Side-chain changes in a nanobody against carboxymuconolactone decarboxylase

The target was carboxymuconolactone decarboxylase from Pseudomonadota, possibly one domain of it: MTDNDVLFPHTEAHKAKGDWNPIWDKLAELDAEFLEAYLAFRSVPHREGPLPQKYKELIMIAINAATTHLYAPGVRRHMQNALKAGATQDEIFETIQLTTVMGIHACNLAVPILIEEVEAMNKANNDS

The starting nanobody and first template, numbered sequentially along the chain, was: EVQLVESGGGLVQAGGSLRLSCVASGISIEYSLMAWYRQPPGNERDWVATIDVADTYYADSVKGRFTVSRDNAKNTLYLQMNSLEPEDTATYYCWDDSYTIWGQGTLVTVSS

The two are predicted to dock like this:
Amino acid sequence: MTDNDVLFPHTEAHKAKGDWNPIWDKLAELDAEFLEAYLAFRSVPHREGPLPQKYKELIMIAINAATTHLYAPGVRRHMQNALKAGATQDEIFETIQLTTVMGIHACNLAVPILIEEVEAMNKANNDS
Amino acid sequence: EVQLVESGGGLVQAGGSLRLSCVASGISIEYSLMAWYRQPPGNERDWVATIDVADTYYADSVKGRFTVSRDNAKNTLYLQMNSLEPEDTATYYCWDDSYTIWGQGTLVTVSS
């Protein structure tokens, strides 16, 4: 392989199957080696290991659907993979339901602040 | 040890057929993204076909002539090559996405 003919096998294989964010065309122009390294890195957790493939895909659905990402293309891809690995509609829906329960963290964050601010306002009113 | 070993290459006349095999050891290929690449003499290695579980994808130059498949019980990836042309002459390599590994290659020579 020559420098001018460097092969990026992860990039080629994933683009061919449509596992591709359109922004990655520009990323490849900026640094094709960086994109290739990312795709190789991303592939490692999908090796055979303690989690069956179905559960890996369900976890990735949850991660992509979580409020920190809200990434619909990732949700779609991992749902396709989950179904191929034997996940049922009900299992995937339950995974979606589980992602919503972390919403309570809004309360965990904001309720203590509310209590503090109401107490401060009450003190200001009483002192005036 | 994780290994991919290709076999089935050889000399064939134009219009003929060959089936290449890639036996995997130390990994399960059932849910792996795997691919075939080829390197024509004196040229760069080019993508040929990809298999992702049951979905298959092909380079335009081989579409309709080549079929990739796998046998999970034998942990083996196949490339069925039909209607071979002299331009298909190359060393064919099996590749696995999860482990980023190549086989050693098997030479296919298509005579006119």
């Amino acid at each position: 392989m020559t420098d001018n003919d460097v092969l990026f096998p992860h990039t080629e294989a994933h683009k061919a199957k449509g596992d591709w964010n359109p922004i990655w065309d520009k990323l490849a122009e900026l640094d094709a080696e960086f994109l290739e390294a990312y795709l190789a890195f991303r592939s490692v957790p999908h090796r055979e290991g303690p989690l069956p493939q179905k559960y890996k895909e369900l976890i990735m659905i949850a991660i992509n659907a979580a409020t920190t990402h809200l990434y619909a293309p990732g949700v779609r891809r991992h749902m396709q993979n989950a179904l191929k690995a034997g996940a049922t509609q009900d299992e995937i829906f339950e995974t979606i339901q589980l992602t919503t329960v972390m919403g309570i963290h809004a309360c965990n964050l904001a309720v203590p602040i509310l209590i503090e601010e109401v107490e401060a306002m009450n003190k200001a009113n009483n002192d005036s | 040890e994780v290994q991919l070993v290709e076999s089935g290459g050889g000399l064939v006349q134009a219009g003929g057929s060959l089936r290449l095999s890639c036996v995997a050891s130390g990994i399960s290929i059932e849910y792996s993204l795997m691919a075939w690449y080829r390197q024509p003499p004196g040229n760069e290695r080019d993508w040929v076909a990809t298999i992702d579980v049951a979905d298959t994808y092909y380079a335009d130059s081989v579409k309709g002539r080549f079929t990739v498949s796998r046998d999970n019980a034998k942990n083996t990836l196949y490339l069925q090559m039909n209607s071979l042309e002299p331009e298909d002459t190359a060393t064919y390599y099996c590749w696995d996405d999860s482990y980023t590994i190549w086989g050693q290659g098997t030479l296919v020579t298509v005579s006119s």

All structures here were predicted, and every verdict on binding was computed from them rather than measured.

Trial 1 made p.Asp97Thr in the nanobody's CDR3, where the aspartate hydrogen-bonded to target His10, His14 and Ser43. The variant was a far poorer predicted binder than the template and had no reliable pose. Threonine can form hydrogen bonds, but its neutral hydroxyl probably could not replace a carboxylate among these polar partners.

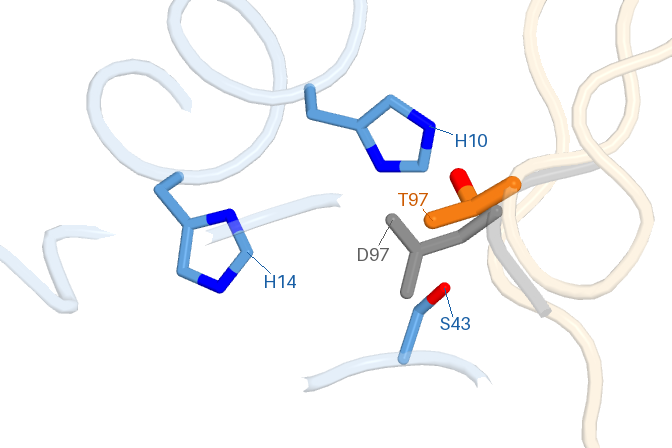
The p.Asp97Thr site with target His10, His14 and Ser43, showing the old side chain in gray, the new in orange and target residues in blue. Each close-up shows one of several predicted models, with close polar atoms joined by dashes; only those that persist from model to model count as bonds in the text.

Trial 2 combined p.Trp95Phe/p.Asp97Leu, altering the same aspartate and a CDR3 tryptophan that lay against target Pro9, His10 and Ala13. The pair ranked lower. Phe95 no longer reached Ala13, while Leu97 touched His10 and Ala13 but hydrogen-bonded only through its backbone, to His10. Either the smaller ring or the missing carboxylate could have been responsible.

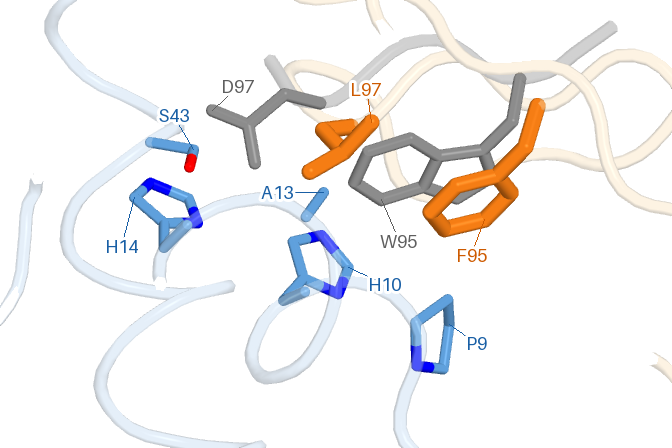
The p.Trp95Phe/p.Asp97Leu sites with target Pro9, His10, Ala13, His14 and Ser43.

Trial 3 introduced p.Ser28Arg/p.Tyr57Asp. The backbone of Ser28 in CDR1 hydrogen-bonded to target Glu48, and Tyr57 in CDR2 rested on target Ala16 and Lys17. Together the changes were predicted to impair binding. Although each new charge was opposite to that of a nearby target residue, no dependable pose emerged, and the two effects could not be separated.

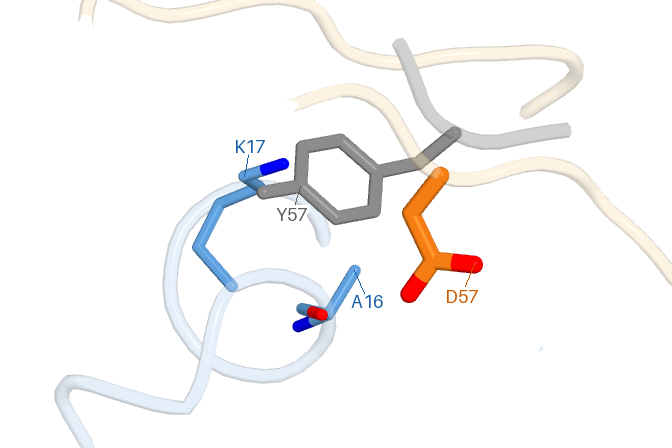
The p.Tyr57Asp site with target Ala16 and Lys17.

In trial 4, p.Thr100Ile replaced a CDR3 threonine that touched target His10 and hydrogen-bonded to it. This variant ranked far lower, with its placement uncertain. Isoleucine keeps threonine's branching but is larger and nonpolar, which may have suited the space beside the histidine poorly.

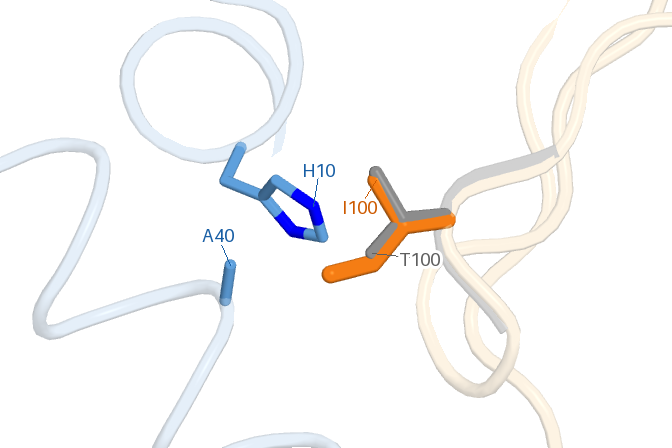
The p.Thr100Ile variant laid onto the template's pose, with target His10 and Ala40.

Trial 5 paired p.Ser28Asp/p.Asp97Thr, changing the serine beside target Glu48 and the aspartate bonded to His10, His14 and Ser43. The result was a much poorer predicted binder without a trustworthy pose. Thr97 alone had already caused a large drop, so little could be learned about Asp28.

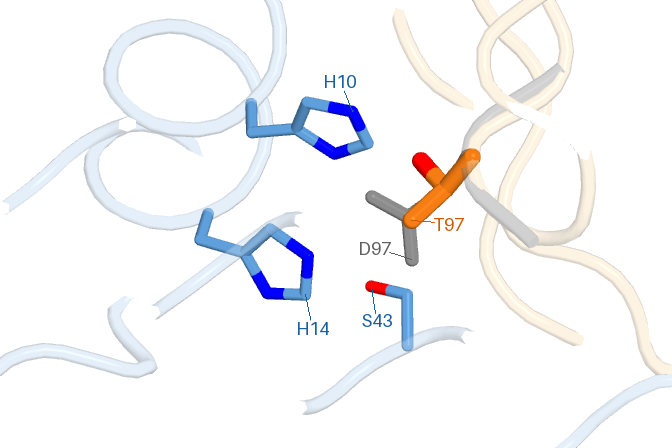
The p.Asp97Thr change laid onto the template's pose, with target His10, His14 and Ser43.

Trial 6 tested p.Ser98Gln, at a CDR3 serine that lay against target Arg47 and bonded to it through its own backbone. The ranking was essentially unchanged, and the template was kept. Gln98 preserved those contacts, touched target His46 and hydrogen-bonded to that residue's backbone. The site apparently had room for a longer side chain, though the added contacts brought no predicted gain.

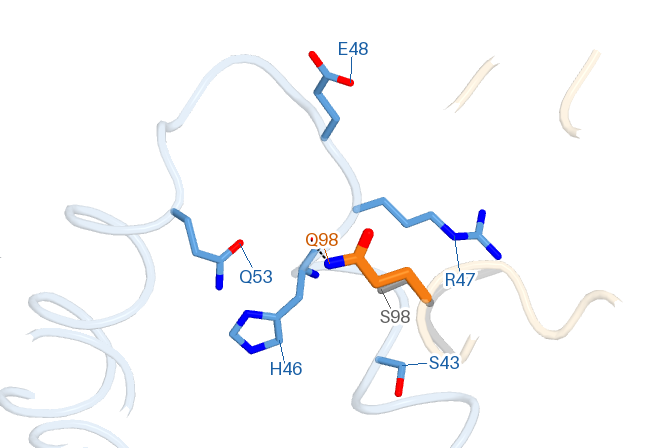
The p.Ser98Gln site with target Ser43, His46, Arg47, Glu48 and Gln53.

Trial 7 made p.Asp97Ser/p.Tyr99Glu, replacing the aspartate at target His10, His14 and Ser43 and a CDR3 tyrosine that leaned on target Arg47. Binding was predicted to be greatly impaired, and the complex could not be modelled with confidence. Losing the carboxylate at 97 was a plausible cause, but so was losing the ring against the arginine.

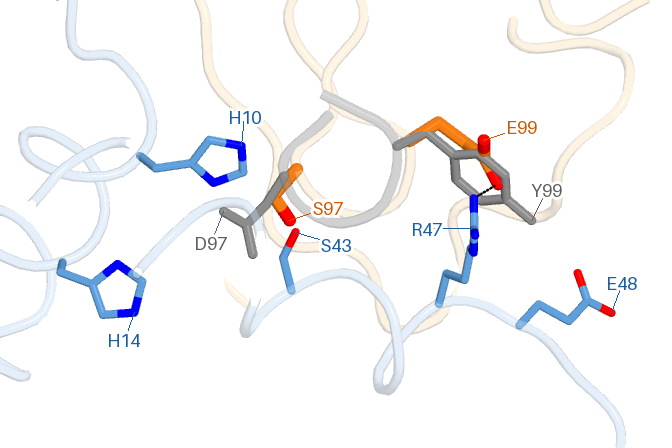
The p.Asp97Ser/p.Tyr99Glu sites with target His10, His14, Ser43, Arg47 and Glu48.

Trial 8 brought together p.Ser28Tyr/p.Tyr57Glu, at the serine bonded to target Glu48 and the tyrosine covering Ala16 and Lys17. The design ranked far below the template and found no convincing pose. Glutamate may have been a poor substitute for a broad ring, though the bulkier residue at 28 could also have contributed.

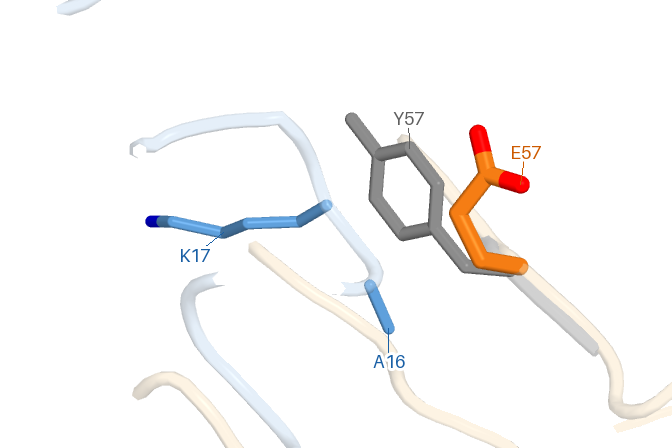
The p.Tyr57Glu site with target Ala16 and Lys17.

Trial 9 returned to the threonine hydrogen-bonded to target His10, with p.Thr100Asp. The variant was about as good a predicted binder as the template and was not adopted. Asp100 still touched His10 without the hydrogen bond, while binder Asp97 gained a backbone bond to His10 and Ser98 bonded to the backbone of target Ser43. Set beside isoleucine, this suggested that being small and polar mattered more than that particular bond.

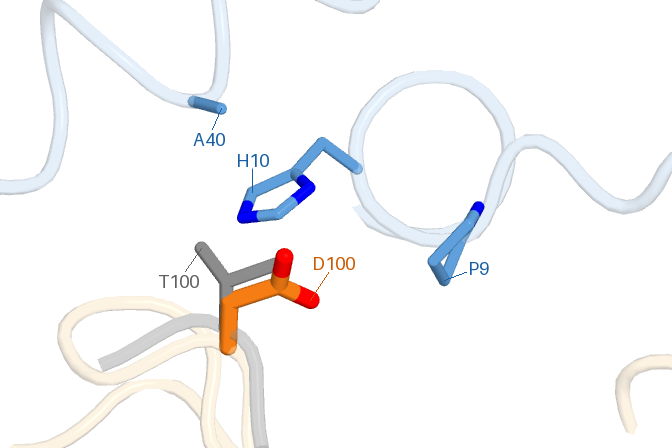
The p.Thr100Asp site with target Pro9, His10 and Ala40.

Trial 10 applied p.Tyr57Asp alone to the tyrosine resting on target Ala16 and Lys17. It was predicted to impair binding severely, and the pose was unreliable. The ring probably covered the alanine and the lysine's hydrocarbon stem, which a short acid cannot do. Why the drop was milder alongside Arg28 in trial 3 remained unexplained.

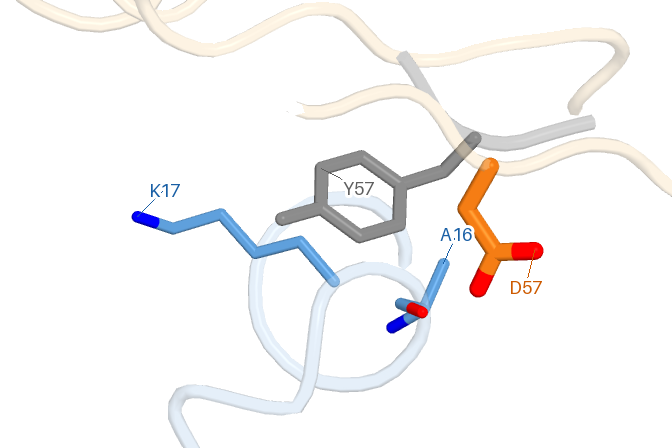
The p.Tyr57Asp site with target Ala16 and Lys17.

Trial 11 combined p.Thr50Ile/p.Thr100Glu. Thr50 in CDR2 only grazed target Ala13, whereas Thr100 bonded to His10. The pair ranked much lower and gave no credible pose. Both replacements were larger, so crowding was possible at either site.

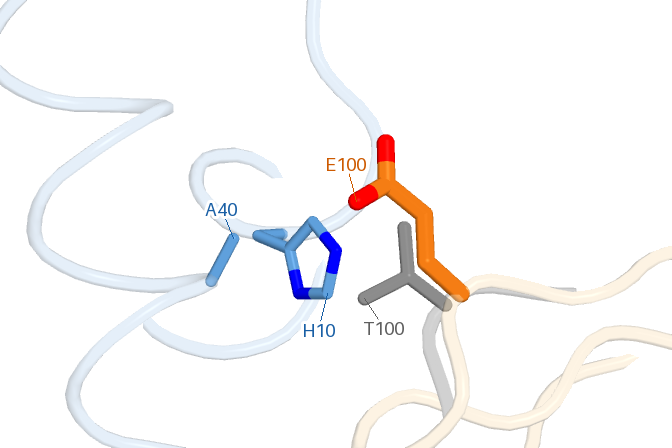
The p.Thr100Glu site with target His10 and Ala40.

In trial 12, p.Ser98Thr added a methyl group to the serine against target Arg47. This made a poorer predicted binder, of uncertain placement. Since the longer glutamine had been tolerated, the likelier difficulty was branching next to the backbone, which could disturb the loop's bond to Arg47.

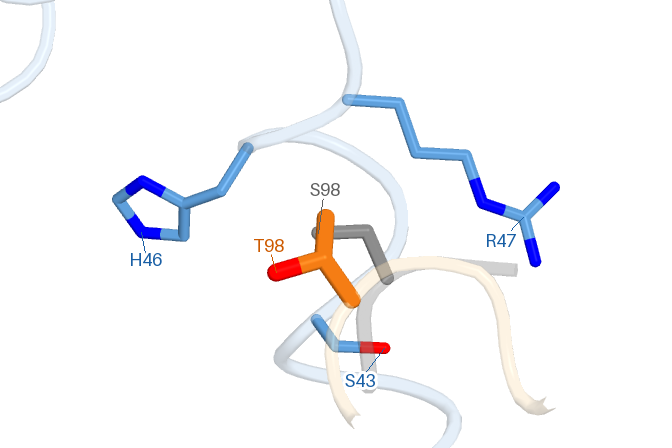
The p.Ser98Thr site with target Ser43, His46 and Arg47.

Trial 13 made p.Leu33Phe, at a CDR1 leucine nestled against target His14 and Lys17. The variant ranked lower and lacked a dependable pose. Phenylalanine is also hydrophobic, but its rigid ring may not have fitted the same space.

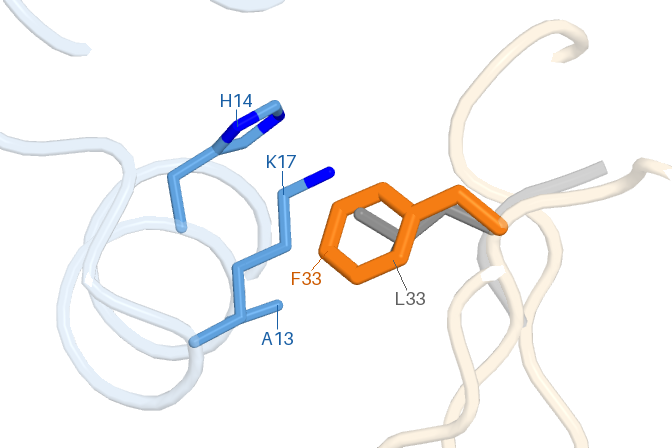
The p.Leu33Phe site with target Ala13, His14 and Lys17.

Trial 14 gave that leucine, beside target His14 and Lys17, a different replacement, p.Leu33Gln. A large loss of binding was predicted, again with no secure pose. Glutamine is near leucine in size but polar, so the two trials suggested a preference for a moderately sized, nonpolar side chain.

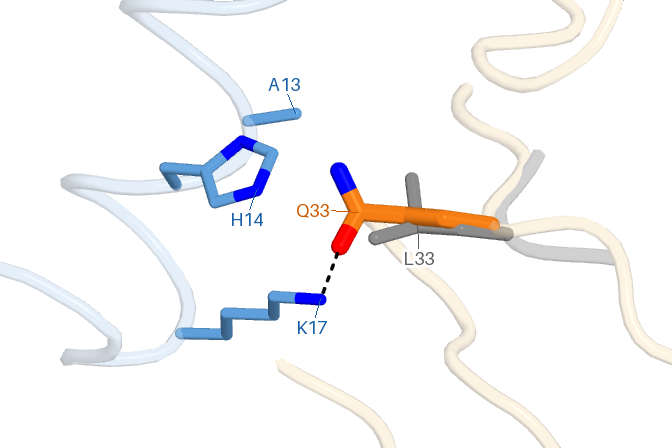
The p.Leu33Gln site with target Ala13, His14 and Lys17.

Trial 15 tested p.Asp97Glu, lengthening the acid that hydrogen-bonded to target His10, His14 and Ser43. The variant was a better predicted binder and became the template. Glu97 kept the bond to His14, lay against His10 and Ser43, and bonded to Ser43 through its own backbone. Elsewhere, binder Ser28 lost its backbone bond to target Glu48. Unlike threonine, serine or leucine, glutamate preserved the carboxylate, and its extra reach may have allowed a better fit, although the contacts alone did not explain the gain.

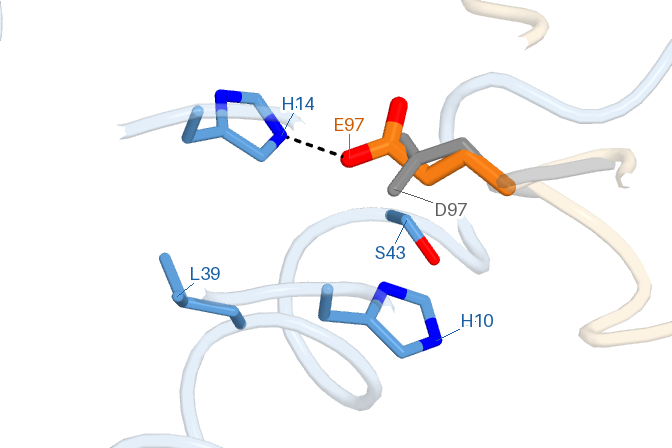
The p.Asp97Glu site with target His10, His14, Leu39 and Ser43.

Trial 16 added p.Ser28Thr/p.Ser32Ala in CDR1 to the Glu97 template. Ser28 now only brushed target Glu48, and Ser32 had no lasting contact with the target. The pair was predicted to improve binding and was carried forward. Thr28 hydrogen-bonded to Glu48, while Ala32 made no steady contact. The new bond offered a likely reason, but alanine might have helped by shaping the loop, and neither change was tested alone.

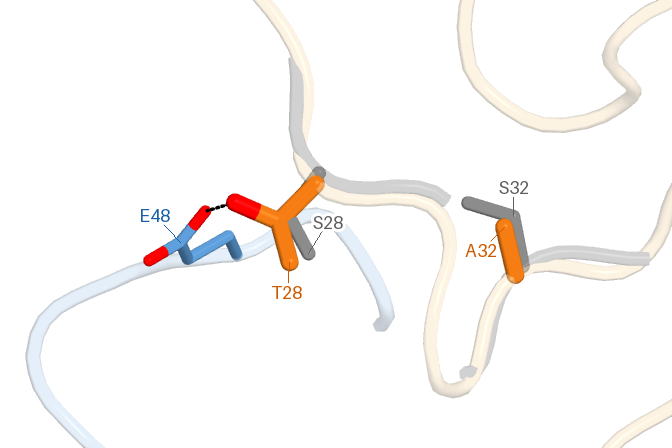
The p.Ser28Thr/p.Ser32Ala sites with target Glu48.

Trial 17 made p.Asp52Gly/p.Tyr99Asn on this new template. Asp52 in CDR2 formed a salt bridge with target Lys17, and Tyr99 lay against Arg47. The variant ranked far lower and could not be placed reliably. Removing a charge pair, loosening CDR2 with glycine or losing the ring could each have contributed.

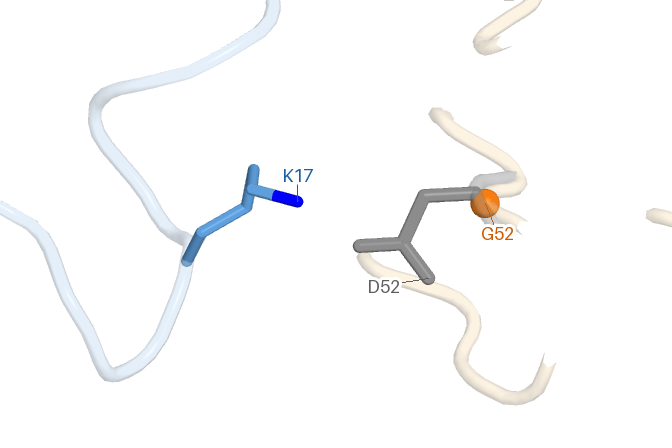
The p.Asp52Gly change laid onto the template's pose, with target Lys17.

The best design was therefore that of trial 16, carrying p.Ser28Thr/p.Ser32Ala/p.Asp97Glu. It was a far better predicted binder than the starting nanobody, with moderate confidence in its modelled interface.

Its sequence was: EVQLVESGGGLVQAGGSLRLSCVASGITIEYALMAWYRQPPGNERDWVATIDVADTYYADSVKGRFTVSRDNAKNTLYLQMNSLEPEDTATYYCWDESYTIWGQGTLVTVSS

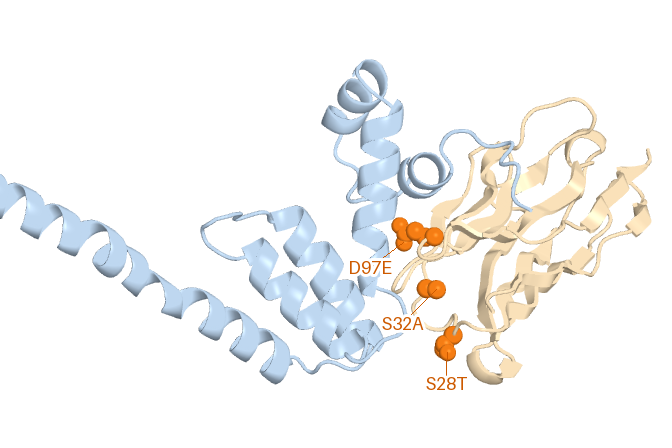
The whole final complex, with the target in pale blue, the binder in pale orange and side chains that differ from the start as orange spheres.

On this target, the predictions favored an acid at binder position 97, preferably glutamate, facing His10 and His14 on one helix and Ser43 on another. They favored a small polar residue at 100 beside target His10, an unbranched one at 98 beside Arg47, and tyrosine at 57 over Ala16 and Lys17. Leucine was preferred at 33, though it was no longer a clear contact in the final model.

Evidence from paired changes was less certain, but supported threonine at 28 for target Glu48, together with alanine at 32. It was also consistent with keeping binder Trp95 against target Pro9, His10 and Ala13, Asp52 opposite Lys17, and Tyr99 against Arg47. The binder's framework added contacts that were never varied, with Tyr37, Trp47 and Trp102 along the target helix spanning Pro9 to Ala13, and Gln39 and Arg45 at target Asp5.

The predictions argued against neutral residues at 97, isoleucine at 100, threonine at 98, and phenylalanine or glutamine at 33. They also disfavored trading a tyrosine for an acid merely because a positive target residue lay nearby.